# Shaping an antibody against a heavy metal transporter

A cysteine sits in a loop just ahead of a helix, part of a Cys-x-x-Cys motif typical of metal-binding domains. It marks one edge of a largely helical, acidic site on our target, a heavy metal transporter from Candidatus Woesearchaeota (possibly just one domain of it). The binder is an antibody Fv. All structures and binding effects here come from computation, and none has been checked by experiment.

Target sequence: MKTINIQTTGMHCSSCEMLVSEALEDLPGVSKAAADHKTGKISVTFDEQQSSVEAIKDCIKEQGYEA

Starting antibody: VH: QVQLQESGPGLVKPSETLSLTCTVSGGKMSLGFQLWGWIRQPPGKGLEWIGSIQAGGSTYYNPSLKSRVTISVDTSKNQFSLKMNSMTAADTAVYYCARQRLMLDPYSDEPTTSKIKYWGQGTLVTVSS VL: QSALTQPPSVSGAPGQRVAISCTGSSANIGETSSVHWYQQLPRTAPKLLIYGNNRRLSGVPDRFSGSQSGTSASLVITGLQPEDEADYFCQSSDSSTLISVFGTGTKVTVL

Numbering is sequential along each chain. Antibody residues are labelled heavy or light, and all others belong to the target. Each step modifies the running best and is compared with it.

Step 1. Light R55T + light L57Y alters CDR-L2, where the arginine touches Gly64 and forms a salt bridge with Glu66, and the leucine rests against Glu62. Predicted binding is reduced. No reliable pose emerges. Losing a positive charge beside an acidic surface may hurt, though the tyrosine could also be responsible.

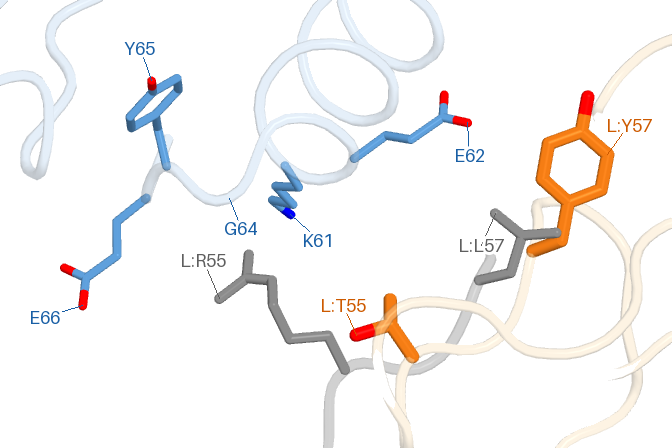
Light R55T + light L57Y near Glu62, Gly64 and Glu66, with old side chains in gray, new ones in orange and target residues in blue. In every panel, a dashed line is a polar contact in that particular model; some don't hold up in repeat predictions, and the text doesn't count them.

Step 2. Heavy G32S + heavy F33L + light S58E changes two CDR-H1 residues whose backbones hydrogen-bond to Glu22, with the phenylalanine also covering Met18, Leu19 and Glu22. The CDR-L2 serine hydrogen-bonds to Asp58. The modelled interaction gets weaker, and the antibody's placement is uncertain. A smaller hydrophobic side chain and a new acid facing Asp58 are both plausible causes.

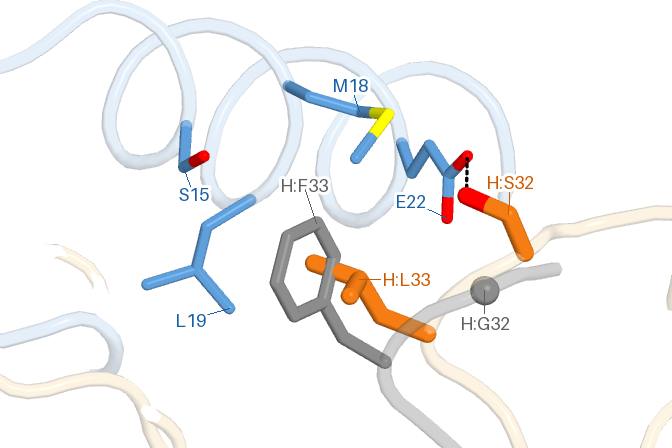
Heavy G32S + heavy F33L beside Met18, Leu19 and Glu22.

Step 3. Heavy D109E lengthens a CDR-H3 acid lying against Cys13 and Ser15. Predicted affinity rises, making this the running best. Glutamate keeps both contacts and adds a hydrogen bond to Ser15, probably because its extra methylene brings the carboxylate within reach.

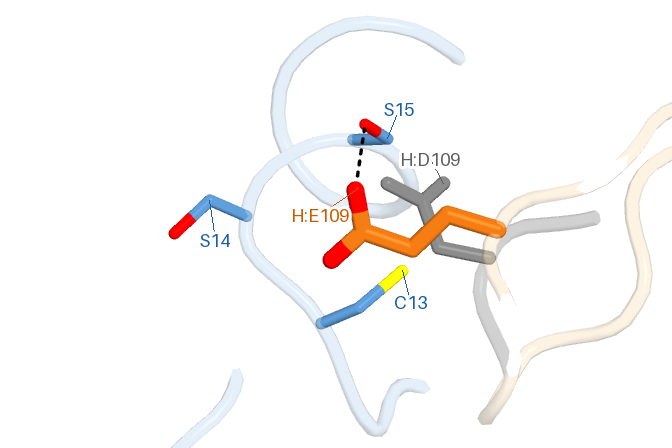
Heavy D109E next to Cys13 and Ser15.

Step 4. Heavy L104Y + heavy E109D + light L57F puts aromatic rings in place of leucines, the heavy one touching Ser15 and Leu19 and the light one Glu62. It also reverses step 3. Predicted affinity falls sharply, with no dependable pose. The reversal likely costs something, and the rings may crowd the interface.

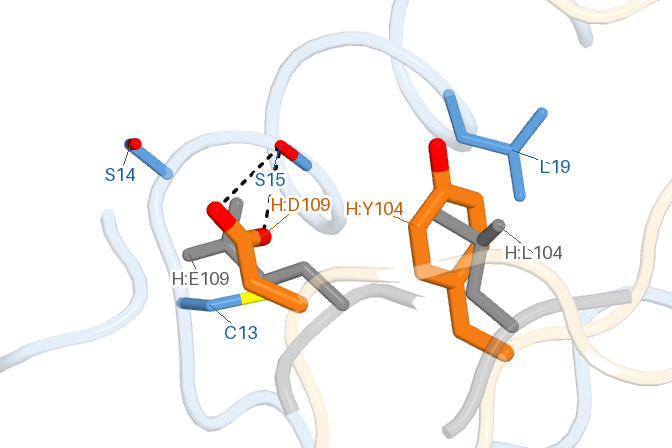
Heavy L104Y + heavy E109D around Cys13, Ser15 and Leu19.

Step 5. Heavy W36E replaces a CDR-H1 tryptophan that has no lasting target contact. The modelled interaction gets stronger, and the substitution stays. Glutamate makes no steady contact either, but the interface shifts: heavy Val2 meets Asp26 through packing and a backbone hydrogen bond, and heavy Ser30 hydrogen-bonds to Glu22. Heavy Leu31 leaves Glu22 and Asp26, and heavy Phe33 stops packing against Glu22. The benefit seems indirect, perhaps from a resettled loop.

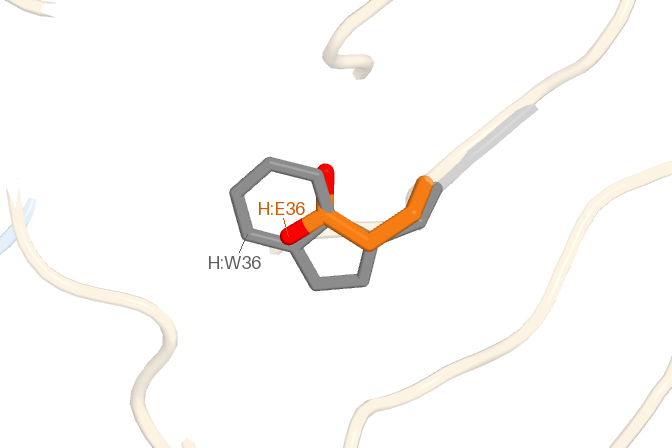
Heavy W36E, with the old binder laid onto the new pose and no target residue close enough to draw.

Step 6. Light L57I swaps the leucine against Glu62 for its isomer. Predicted binding is essentially unchanged, so leucine remains. Isoleucine makes the same contact, suggesting that either branching pattern fits.

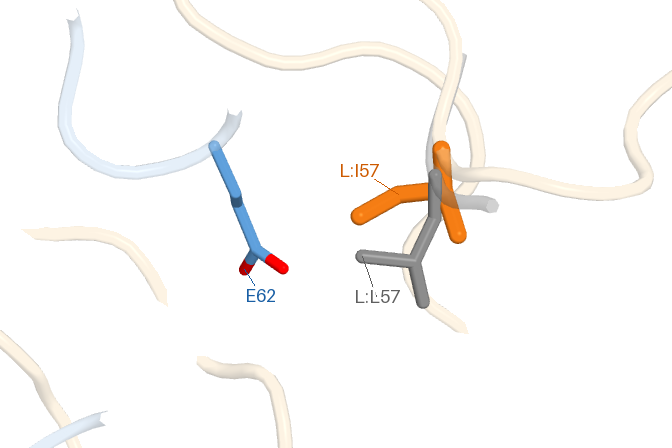
Light L57I beside Glu62.

Step 7. Heavy R101I + light Y51K + light L57Y removes a CDR-H3 arginine that now touches Ala23 and forms salt bridges with Glu22 and Asp26. The framework tyrosine and the leucine both lean on Glu62. Predicted binding is greatly reduced. Without a trustworthy pose, the cost of losing those salt bridges cannot be separated from that of disturbing the Glu62 contacts.

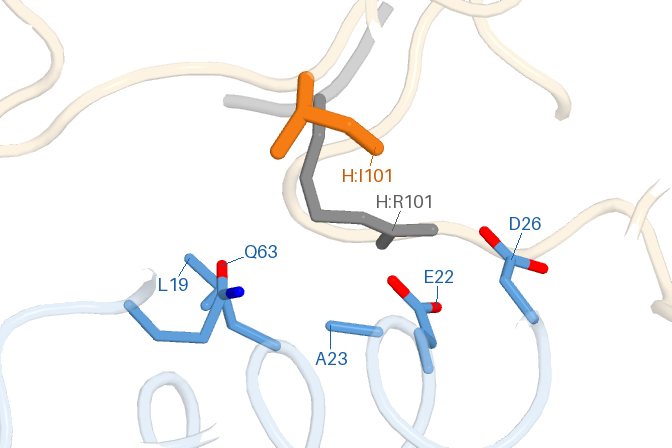
Heavy R101I near Glu22, Ala23 and Asp26, with the variant laid onto the earlier design's pose.

Step 8. Heavy K117R + light Y51M + light L57M changes residues that all press against Glu62, the CDR-H3 lysine also forming a salt bridge with it. Predicted affinity falls. Arginine keeps the bridge but loses the packing, while both methionines maintain contact. Heavy Lys115 gains hydrogen bonds to Gln63 and the Glu62 backbone, and light Arg55 reaches Gly64. These gains may not make up for a looser fit around Glu62.

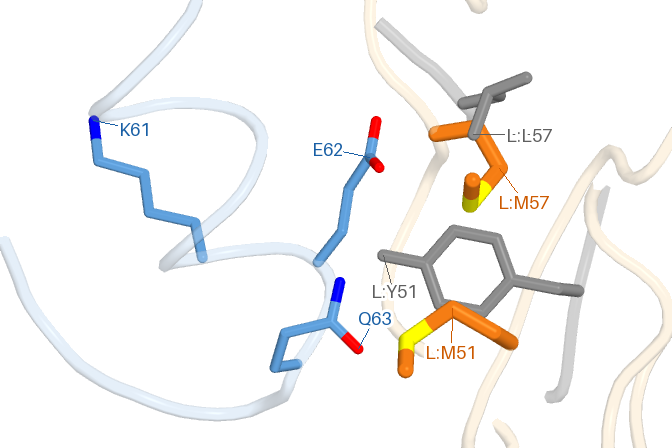
Light Y51M + light L57M near Lys61, Glu62 and Gln63.

Step 9. Heavy R99S + heavy Y107F + light L57D affects a CDR-H3 salt bridge to Asp26, a CDR-H3 hydrogen bond and packing with His12, and the leucine's contact with Glu62. The modelled interaction gets much weaker, and no convincing pose is found. Each substitution is suspect: serine lacks the charge, phenylalanine lacks the hydroxyl, and aspartate could repel Glu62.

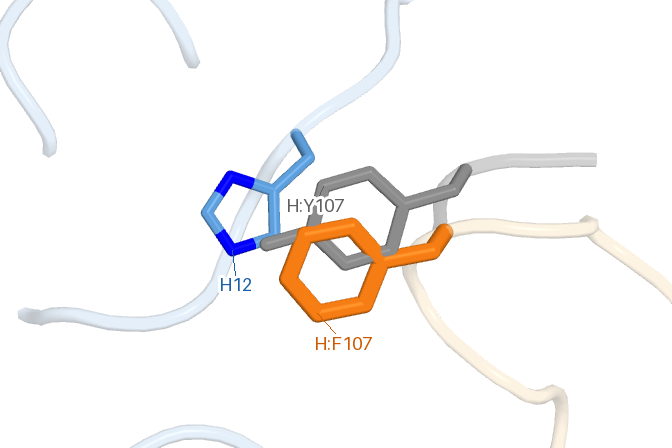
Heavy Y107F next to His12.

Step 10. Heavy G32R + heavy R101Q + light L98R replaces the glycine whose backbone bonds to Glu22, the arginine bridging Glu22 and Asp26, and a CDR-L3 leucine with no steady contact. Predicted binding is improved, and all are carried forward. Heavy Arg32 keeps the backbone bond and lies against Met18. Heavy Gln101 only grazes Ala23, Glu62 and Gln63, and light Arg98 makes no stable contact. Heavy Leu31 and heavy Phe33 resume packing against Glu22, while heavy Ser30 leaves it and light Leu57 leaves Glu62. Better CDR-H1 packing may explain the gain. No single substitution can be credited, but the salt bridges from heavy position 101 appear dispensable in this combination.

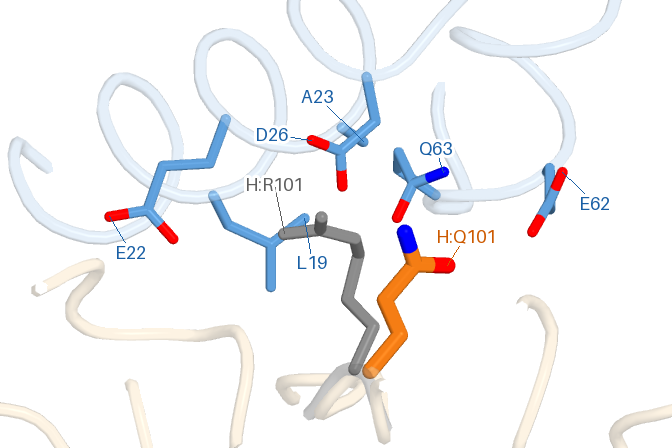
Heavy R101Q among Glu22, Ala23, Asp26, Glu62 and Gln63.

Step 11. Heavy Q100R + light E31L + light S33G changes CDR-H3 and CDR-L1 residues that lack persistent target contacts. Predicted affinity holds about level, and the running best stands. The replacements make none either, so added positive charge alone seems insufficient.

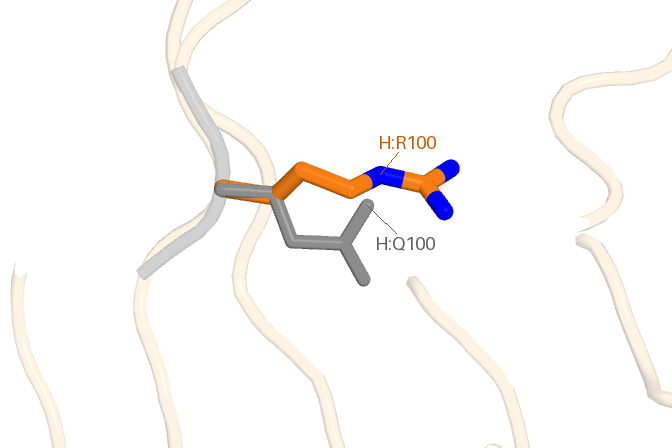
Heavy Q100R, with no target residue near enough to show.

Step 12. Heavy E110L + heavy Y118F alters CDR-H3, where the glutamate has no steady contact and the tyrosine rests against Asp26. Predicted binding is reduced. Phenylalanine still meets Asp26 and leucine finds no partner, so the contacts do not explain the loss.

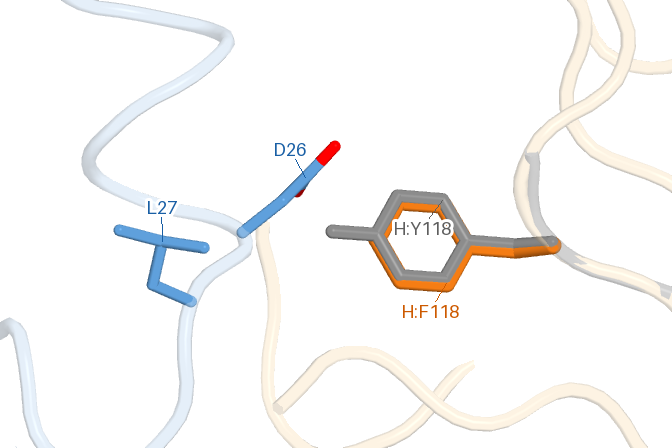
Heavy Y118F beside Asp26 and Leu27.

Step 13. Heavy M29L + heavy A55G changes CDR-H1 and CDR-H2 residues, neither in regular contact with the target. Predicted affinity rises, and the pair joins the running best. The new residues also lack steady contacts, leaving the gain unexplained, though loop shape could be involved.

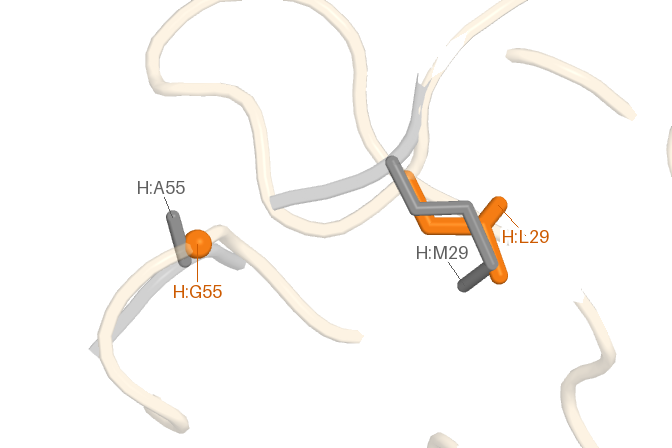
Heavy M29L + heavy A55G, with no target residue within drawing range.

Step 14. Heavy F33A + heavy Y118K + light Y51T removes aromatic rings: the first covers Ser15, Met18, Leu19 and Glu22, the second Asp26, and the third Glu62. The modelled interaction gets far weaker. Alanine retains Met18, Leu19 and the backbone bond to Glu22, but lysine loses Asp26 and threonine only brushes Glu62. Heavy Val2 loses its backbone bond to Asp26, heavy Leu31 leaves Glu22, and heavy Arg32 loses a hydrogen bond to Ser15. New polar links to Glu22 and Asp26 apparently cannot replace the lost packing.

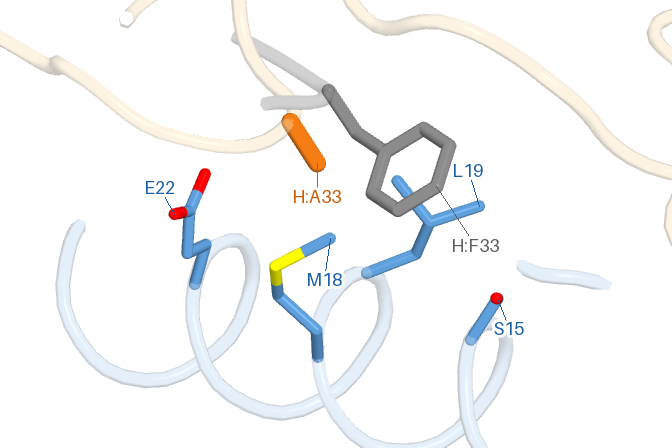
Heavy F33A facing Ser15, Met18, Leu19 and Glu22.

Step 15. Heavy F33L + heavy L104I changes that same phenylalanine and the CDR-H3 leucine touching Ser15 and Leu19. Predicted affinity falls. Heavy Leu33 keeps its backbone bond but no longer packs against Glu22, and heavy Ile104 loses Ser15. Nearby, heavy Arg32 trades Ser15 for contact with Glu22 and a salt bridge to Glu25, which heavy Lys28 gives up. Both replacements probably cover the helix less fully.

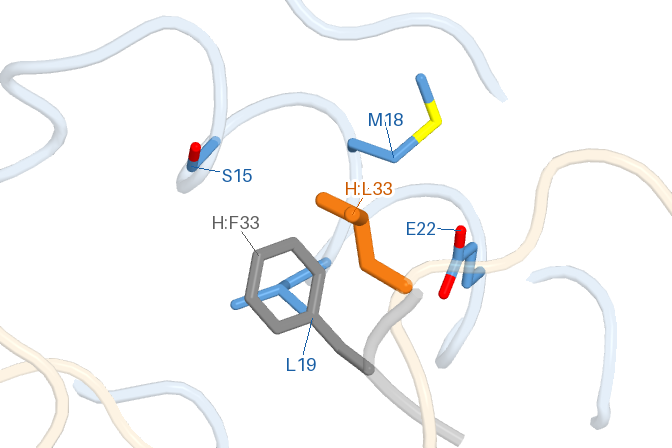
Heavy F33L against Ser15, Met18, Leu19 and Glu22.

The overall best is the design from step 13, carrying heavy M29L + G32R + W36E + A55G + R101Q + D109E and light L98R. Its modelled interface is confident, and its predicted binding is greatly improved over the start.

Final antibody: VH: QVQLQESGPGLVKPSETLSLTCTVSGGKLSLRFQLEGWIRQPPGKGLEWIGSIQGGGSTYYNPSLKSRVTISVDTSKNQFSLKMNSMTAADTAVYYCARQQLMLDPYSEEPTTSKIKYWGQGTLVTVSS VL: QSALTQPPSVSGAPGQRVAISCTGSSANIGETSSVHWYQQLPRTAPKLLIYGNNRRLSGVPDRFSGSQSGTSASLVITGLQPEDEADYFCQSSDSSTRISVFGTGTKVTVL

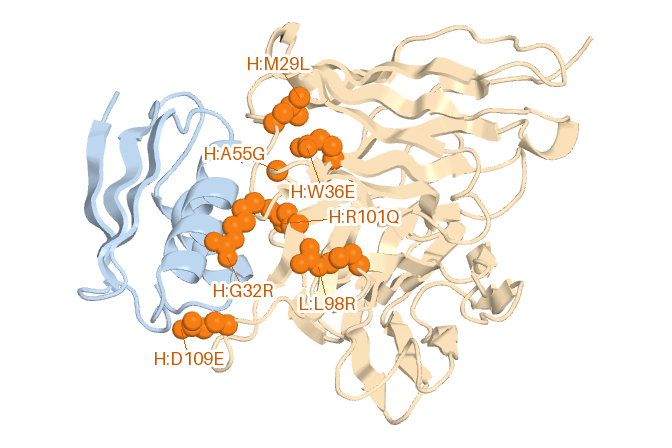
The final complex, with the target in pale blue, the binder in pale orange and side chains that differ from the start as orange spheres.

What does this target want? The predictions favor hydrophobic cover over Ser15, Met18 and Leu19, supplied by an aromatic heavy Phe33 and aliphatic heavy Leu104. Beside them, heavy Arg32 lies along Met18, and the CDR-H1 backbone hydrogen-bonds to Glu22. Near Cys13, the longer heavy Glu109 is preferred to aspartate.

The acidic surface is met by well-placed positive charges: heavy Lys28 at Glu25, heavy Arg99 at Asp26, and heavy Lys115 and heavy Lys117 at Glu62. Heavy Val2 and heavy Tyr118 flank Asp26, light Tyr51 lies against Glu62, and a small polar light Ser58 bonds to Asp58. Positions without direct contacts also count, with glutamate favored over tryptophan at heavy 36.

The predictions argue against shrinking heavy Phe33, replacing light Tyr51, putting aromatic rings at light 57, or placing acids opposite Asp58 and Glu62. Each of these was tried only alongside other substitutions, so the individual warnings remain tentative.